Biochemist: The target is a helix-turn-helix domain-containing protein from Listeria: MTKRKIDIKLNELLYKKNMSLTKLSVLTGIEIARLSELANNKKKSIYLEHICKIAEVLEIEDIQDFFQLERDEQLNYKEKKKQNYDDK

The starting binder is an antibody Fv, numbered sequentially along each chain: VH: QVQLQQPGAELVKPGASVKMSCKASGYTFTNYFLTWVKQRPGQGLEWIGDIVPIRGISNYNEKFKSKATLTVDTSSSTAYMQLRSLTSEDSAVYYCARDLIGVDDDGDDSGYWGQGTSVTVSS VL: DIVLTQSPVSLAVSLGQRATISCRASESINYDGDSRMYWYQQKPGQAPKLLIYRASNLASGIPARFSGSGSRTDFTLTIHPVEADDVATYYCQQERGLISTFGGGTKLEIK

In silico complex, binder last:
Amino acid sequence: MTKRKIDIKLNELLYKKNMSLTKLSVLTGIEIARLSELANNKKKSIYLEHICKIAEVLEIEDIQDFFQLERDEQLNYKEKKKQNYDDK
Amino acid sequence: QVQLQQPGAELVKPGASVKMSCKASGYTFTNYFLTWVKQRPGQGLEWIGDIVPIRGISNYNEKFKSKATLTVDTSSSTAYMQLRSLTSEDSAVYYCARDLIGVDDDGDDSGYWGQGTSVTVSS
Amino acid sequence: DIVLTQSPVSLAVSLGQRATISCRASESINYDGDSRMYWYQQKPGQAPKLLIYRASNLASGIPARFSGSGSRTDFTLTIHPVEADDVATYYCQQERGLISTFGGGTKLEIK
Repeated sequence: MTKRKIDIKLNELLYKKNMSLTKLSVLTGIEIARLSELANNKKKSIYLEHICKIAEVLEIEDIQDFFQLERDEQLNYKEKKKQNYDDK
Repeated sequence: QVQLQQPGAELVKPGASVKMSCKASGYTFTNYFLTWVKQRPGQGLEWIGDIVPIRGISNYNEKFKSKATLTVDTSSSTAYMQLRSLTSEDSAVYYCARDLIGVDDDGDDSGYWGQGTSVTVSS
Repeated sequence: DIVLTQSPVSLAVSLGQRATISCRASESINYDGDSRMYWYQQKPGQAPKLLIYRASNLASGIPARFSGSGSRTDFTLTIHPVEADDVATYYCQQERGLISTFGGGTKLEIK
């Protein structure tokens, strides 16, 4: 059975929007520690209200901008598929 | 189209106060930090502070905390800066600028500045 | 406050040559894995105009002959080739957390 994994794309959104965690915290009223946990996938649960507030501030209309559902395959971590990190 | 409109000039007397406006249009006013910058004639740029309209929170350069007060009126999409106890050192051009927070690839990432308000303090 | 020191204070460059302007921060401005350094061009009587954001990203509508580089404390604006329209004063600005500062400016002139 191929496991499923949700990747949270908050750091990608911050980069695209020229936004910082600190400024997002001020704009949304969400504590910076909670935003950091969200950005780094450190928790297995999320508050939907936080997603809504972030979407309002960043003017996001599509939930796919926050989340990517992926297959958790051993090959992906070794491959580093592409250096998307260098794509900015 | 994003615009920040500022009055062109203010002539004021020493010891008085002045309140200048920065009227925003073309974007969601509440979602962006709005920054104020001072420039004396022939001098460089000084960061005064910014204000977060959605939260009503201001951040100040320590140098300006006793001189400037930043406010907003969200119903009119207008930011205000009040300068108090004016002296000749306050004669300068004052800019408002939209912070780059929220700039995206769909839009304009050039940074948006008002054209400045020239404050002259004279008797 | 993080002090930004620009060098040189003024610079004269021949048309077609390279201009290099330095901005040094008194402490690292690296924050959230990112160094938020901005470069502006200002001509007399005009508001500043954004050239570079996030140290190396070219702002919309800015010619590719402008480029930025650097991280942490040492940042550079490069103009190559220099054109007559580039006569202006250039400012760096840092943004670490919620407090910002500007450099003192560098005047660019044509030889």

Where do they meet?

Structural biologist: On a largely helical surface. Heavy-chain F33, V52 and I54 cover the target's hydrophobic V26 and L27, while heavy-chain D99 and light-chain E95 form salt bridges to target K23. CDR-H1 reaches target E56 and E59, and the light chain meets target Y15 and N18. Every structure and binding effect here is computed, not measured.

Biochemist: Take light-chain D32Q+R54F. D32 grazes target L21; R54, in CDR-L2, hydrogen-bonds to the Y15 backbone and rests against Y15 and N18. What happens to binding?

Structural biologist: Decline, by prediction. No reliable pose emerges. Phenylalanine cannot donate arginine's hydrogen bond, which may matter, but the two mutations cannot be separated.

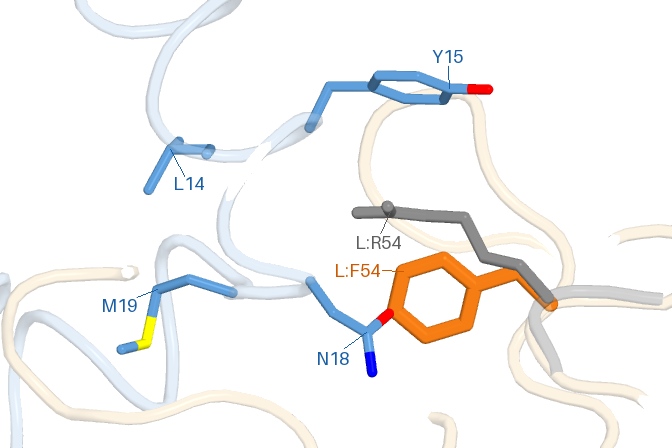
Light-chain R54F overlaid on the earlier pose near target Y15 and N18, with the old side chain gray, the new one orange and target residues blue. Throughout, dashed lines are the polar contacts of just the one model drawn; the text counts only contacts that most of the models share.

Biochemist: Light-chain Y31L+R54K replaces the same arginine and a CDR-L1 tyrosine that hydrogen-bonds to target T22. Does the binder attach better?

Structural biologist: No, it is predicted to attach less well, and its placement is uncertain. Leucine lacks the hydroxyl, and lysine keeps the charge without arginine's flat, branched tip. Either could contribute.

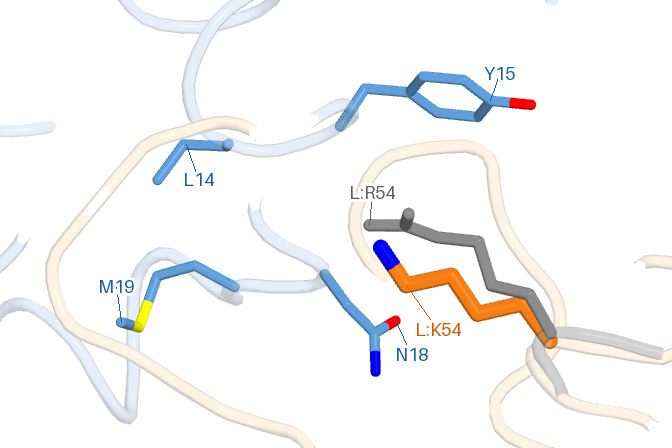
Light-chain R54K overlaid on the earlier pose near target Y15 and N18.

Biochemist: Heavy-chain D105S + light-chain D34L changes aspartates in CDR-H3 and CDR-L1, neither in steady contact with the target. Worth keeping?

Structural biologist: Yes, predicted binding improves greatly, and this becomes the working design. Light-chain L34 lies against target Y15, and light-chain R54 gains another hydrogen bond to that tyrosine. Leucine plausibly suits an aromatic ring better than a carboxylate does. Heavy-chain S105 makes no lasting contact, though shedding its charge might also help.

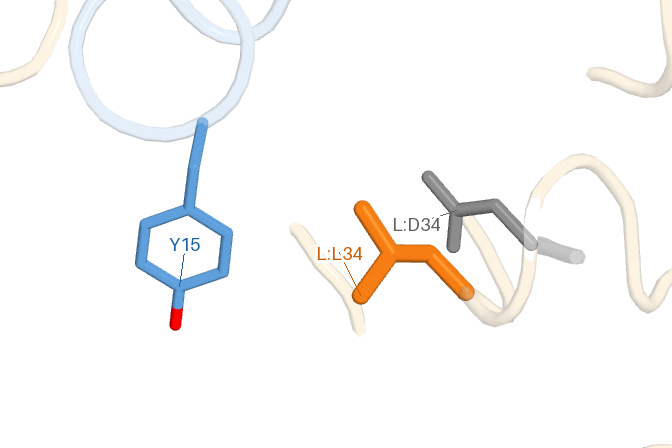
Light-chain D34L beside target Y15.

Biochemist: In light-chain R36A+E95Q, the arginine hydrogen-bonds to the target's M19 backbone and touches S20, and the CDR-L3 glutamate pairs with K23. Good or bad?

Structural biologist: Bad, with a large predicted loss and no dependable pose. Alanine cannot supply the hydrogen bond, and glutamine cannot form a salt bridge, so probably one or both matter.

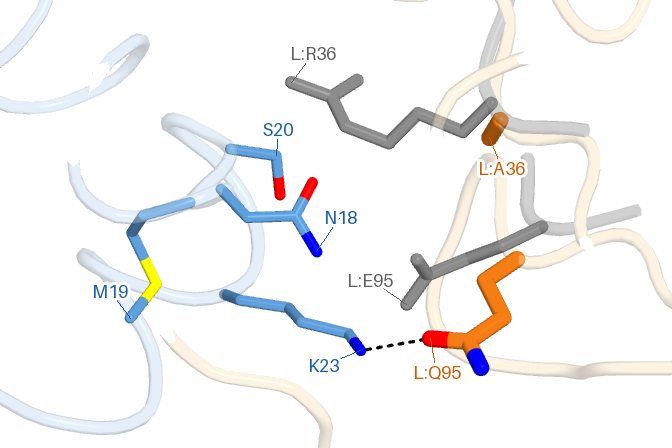
Light-chain R36A+E95Q with target N18, M19, S20 and K23.

Biochemist: Next is heavy-chain S105W + light-chain R54I+R96N. Only R54 has steady contacts, hydrogen-bonding to target Y15 and N18. Is this deleterious?

Structural biologist: Yes, strongly so in the prediction. Light-chain I54 still rests on Y15 and N18 but cannot hydrogen-bond through its side chain, suggesting that packing alone is insufficient. The other new residues stay off the target, although they could disturb their loops.

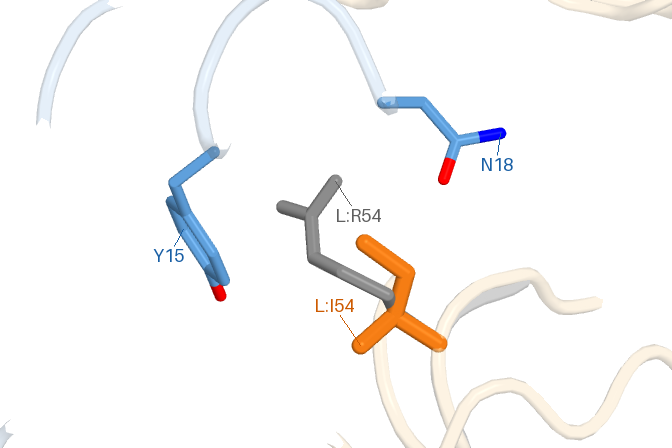
Light-chain R54I against target Y15 and N18.

Biochemist: Heavy-chain N31 hydrogen-bonds to target E59 and the E56 backbone, and light-chain R36 to the M19 backbone. Before I order heavy-chain N31S + light-chain R36K, does it hurt?

Structural biologist: Yes, predicted binding suffers. The shorter serine only brushes target L27, V57 and E59. The lysine bonds to the N18 backbone instead and sits near target K23, positive against positive. Lost hydrogen bonds and repulsion are both plausible causes.

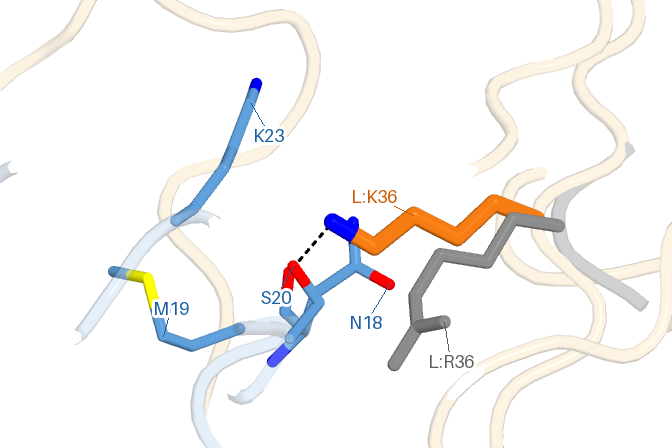
Light-chain R36K with target N18, M19, S20 and K23.

Biochemist: Heavy-chain V52M+V103N replaces a CDR-H2 valine touching target V26 and a CDR-H3 valine touching N18. Your short verdict?

Structural biologist: A steep predicted decline. The complex has no trustworthy pose, so contacts cannot explain it. Methionine might crowd V26, but the asparagine could equally be responsible.

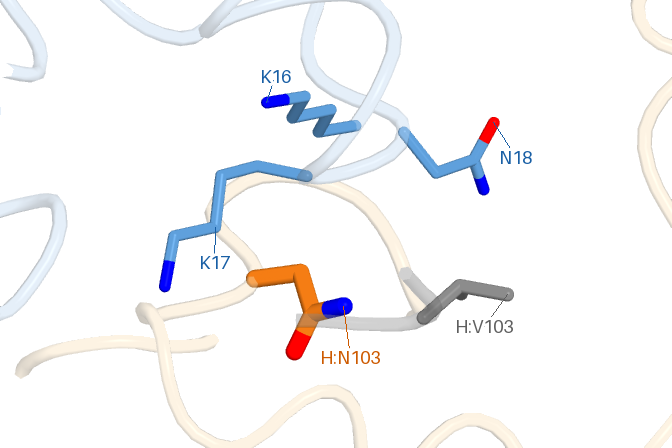
Heavy-chain V103N overlaid on the earlier pose near target K16, K17 and N18.

Biochemist: Consider heavy-chain T30I + light-chain R54T. T30 skims target L27, and R54 holds Y15 and N18. Is attachment better?

Structural biologist: No, it is expected to be weaker. The isoleucine still only skims L27. Light-chain T54 keeps a hydrogen bond to N18 but loses Y15, probably because it lacks arginine's reach.

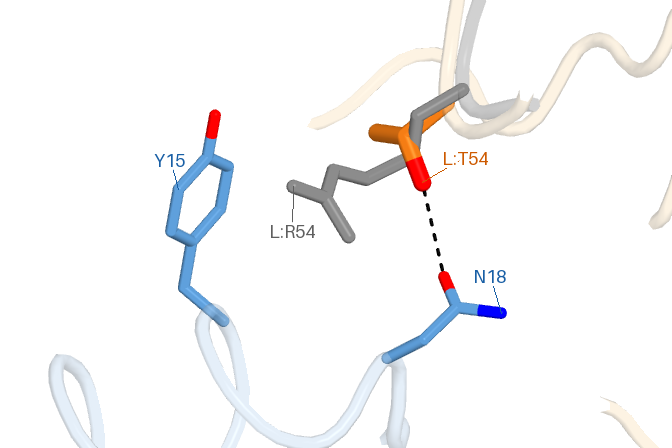
Light-chain R54T with target Y15 and N18.

Biochemist: Heavy-chain R55 hydrogen-bonds to the backbone of target V26 and T28, heavy-chain S105 has no steady partner, and light-chain Y38 hydrogen-bonds to N18. Would heavy-chain R55W+S105G + light-chain Y38I be worth adopting?

Structural biologist: No, predicted binding falls sharply, with no convincing pose. Rigid tryptophan may fit poorly where arginine reaches the backbone, and glycine may loosen CDR-H3, but no single mutation can be blamed.

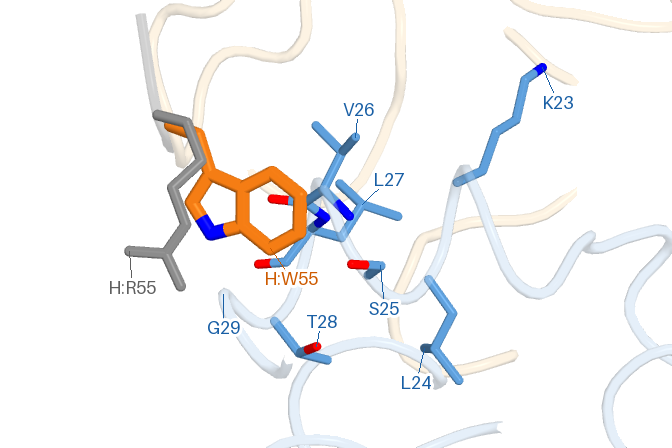
Heavy-chain R55W overlaid on the earlier pose near target V26, L27 and T28.

Biochemist: Now heavy-chain F33W + light-chain D32S+R54Y. F33 covers target K23, V26 and L27, D32 bonds to the L21 backbone, and R54 to Y15 and N18. Good or bad?

Structural biologist: Very bad, as modelled, and the binding position is unresolved. Tryptophan may be too large for the phenylalanine's space, though two polar contacts are altered as well.

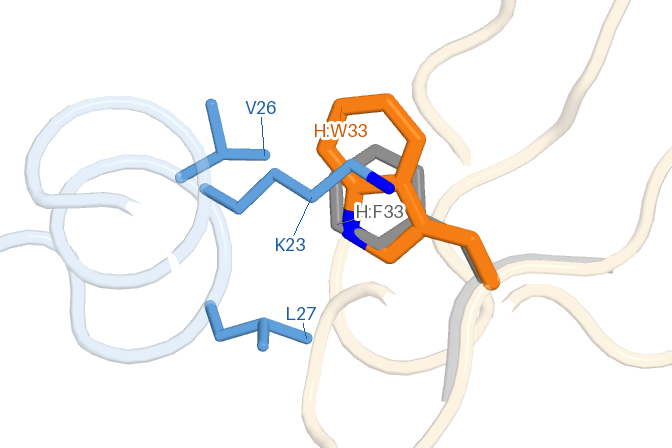
Heavy-chain F33W overlaid on the earlier pose near target K23, V26 and L27.

Biochemist: Heavy-chain Y32I + light-chain Y38M replaces tyrosines that hydrogen-bond to target E59 and N18, respectively. Is that harmful?

Structural biologist: No, it is predicted to be about neutral, and the working design stays. Neither new residue keeps a steady contact, while heavy-chain I57 gains one with target V26. Those hydrogen bonds seem dispensable, or else their loss is offset.

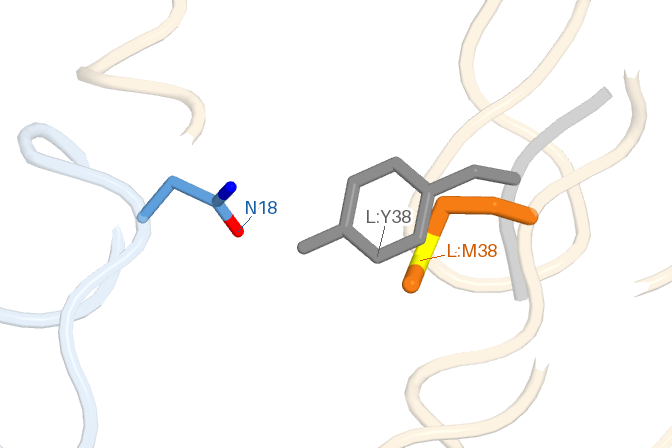
Light-chain Y38M near target N18.

Biochemist: Would I hurt binding by ordering heavy-chain F33L + light-chain G33A+L34R? F33 sits on target K23, V26 and L27, G33 has no lasting contact, and L34 lies on Y15.

Structural biologist: Yes, severely by prediction, and no credible pose remains. Leucine offers less surface than phenylalanine, arginine puts charge at a hydrophobic contact, and alanine could strain CDR-L1. Their shares are unknown.

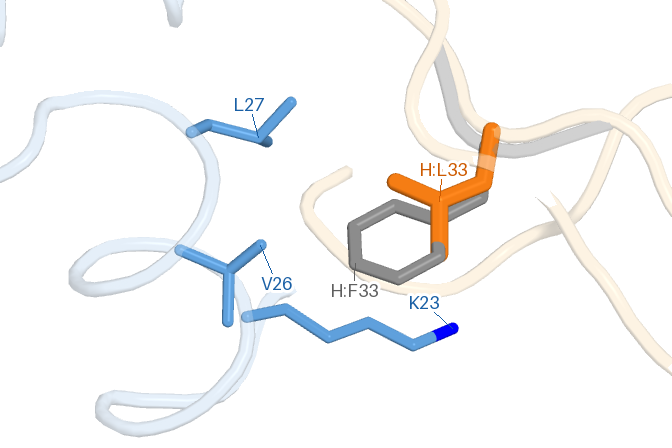
Heavy-chain F33L overlaid on the earlier pose near target K23, V26 and L27.

Biochemist: Heavy-chain G102F+D104S is in CDR-H3. G102 makes a backbone-to-backbone hydrogen bond with target K17, and D104 touches K16. One word?

Structural biologist: Improvement, by prediction, giving a new working design. F102 keeps that bond, adds another to K17 and packs against K17 and N18, while S104 just grazes E59. Heavy-chain L100 and V103 gain backbone hydrogen bonds too. The ring probably supplies packing that glycine cannot, though removing an acid near target E59 may also help.

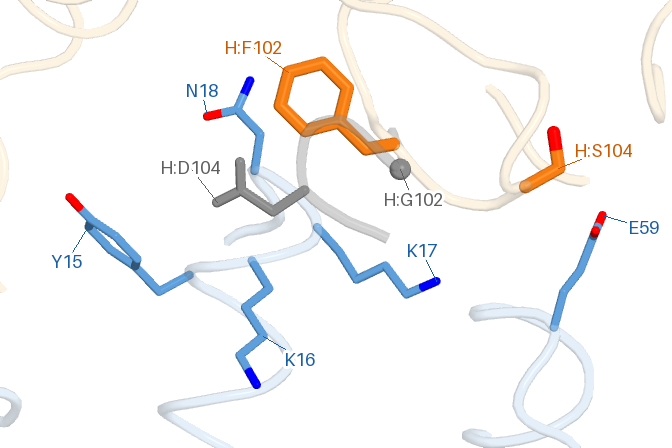
Heavy-chain G102F+D104S with target K16, K17, N18 and E59.

Biochemist: Heavy-chain R55V+F102Y alters that ring on target K17 and N18, plus the arginine now touching L27 and bonding to the V26 backbone. Does it attach better?

Structural biologist: No, far less well in the model. V55 loses the target. Y102 still touches K17 and hydrogen-bonds to E59, but the loop's backbone bonds to K17 disappear. The hydroxyl may draw the loop out of position, or the missing arginine may be the cost.

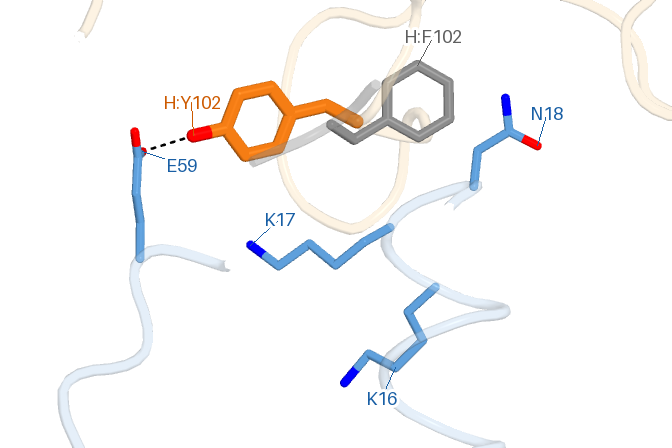
Heavy-chain F102Y with target K17, N18 and E59.

Biochemist: Heavy-chain T28 hydrogen-bonds to target E59, and light-chain Y38 now hardly touches N18. Is heavy-chain T28G + light-chain Y38F worth keeping?

Structural biologist: No, computed binding drops a long way. F38 remains marginal. Glycine gives up the bond to E59, and heavy-chain N31 loses its own, although heavy-chain Y32 gains one. I suspect the threonine helps organize CDR-H1 around that glutamate, but it is not changed alone.

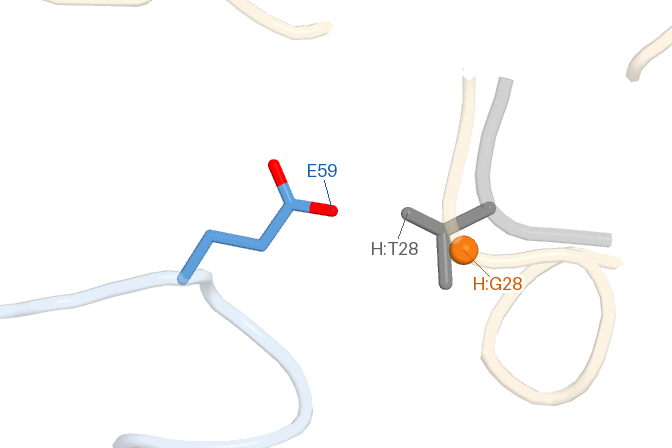
Heavy-chain T28G beside target E59.

Biochemist: What about heavy-chain L100G+V103S + light-chain Y31D? The backbones of L100 and V103 bond to target N18 and K17, respectively. V103 also touches L58 and E59, and Y31 packs against and bonds to T22. Good or bad?

Structural biologist: Good, the prediction says, so all three are kept. G100 and S103 have no steady contacts, and D31 only brushes target S20. Elsewhere, light-chain L34 gains target Y85, light-chain R36 bonds to N18 and heavy-chain Y32 to E59, while heavy-chain R55 lets go. The mutated residues' contacts don't explain the gain; smaller side chains may let the loops settle differently.

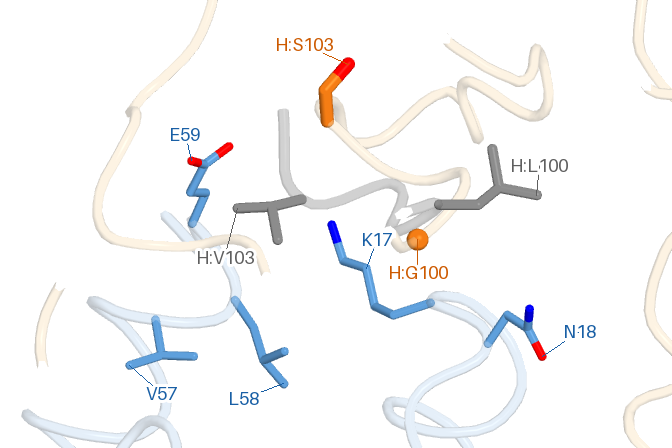
Heavy-chain V103S+L100G with target K17, N18, L58 and E59.

Biochemist: Which design is best overall?

Structural biologist: That one, with a confidently modelled interface and far better predicted binding than the start. It carries heavy-chain L100G+G102F+V103S+D104S+D105S and light-chain Y31D+D34L: VH: QVQLQQPGAELVKPGASVKMSCKASGYTFTNYFLTWVKQRPGQGLEWIGDIVPIRGISNYNEKFKSKATLTVDTSSSTAYMQLRSLTSEDSAVYYCARDGIFSSSDGDDSGYWGQGTSVTVSS VL: DIVLTQSPVSLAVSLGQRATISCRASESINDDGLSRMYWYQQKPGQAPKLLIYRASNLASGIPARFSGSGSRTDFTLTIHPVEADDVATYYCQQERGLISTFGGGTKLEIK

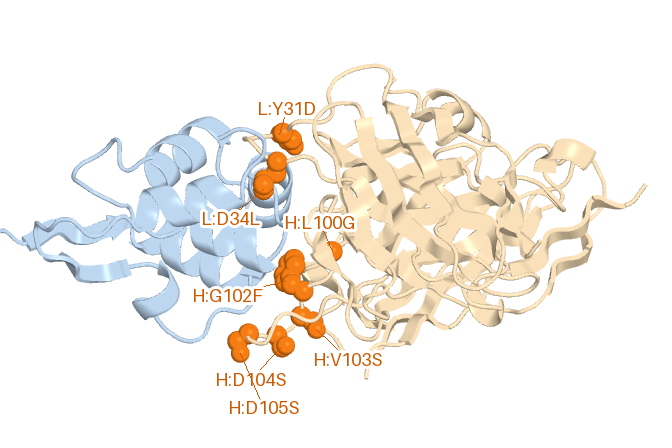
The final complex, with the target pale blue, the binder pale orange and side chains that differ from the start as orange spheres.

Biochemist: What does this target want from a binder?

Structural biologist: The predictions favor hydrophobic packing framed by polar contacts, though every mutation comes with others, so individual preferences are inferences. Heavy-chain F33, V52 and I54 and light-chain L98 cover the target's V26 and L27 patch. Light-chain L34 suits target Y15 and Y85, and heavy-chain F102 suits K17 and M19. Target K23 takes two acids, heavy-chain D99 and light-chain E95, while E59 takes hydrogen-bond donors, notably heavy-chain T28 and N31. Long arginines at light-chain 36 and 54 reach target N18 and the nearby backbone, and CDR-L1 also hydrogen-bonds to target D86.

The predictions argue against replacing those arginines, even with lysine, resizing heavy-chain F33, stripping the donors at heavy-chain 28 and 31, or adding positive charge near target K23. Small, neutral side chains appear to be enough at heavy-chain 100 and 103 to 105.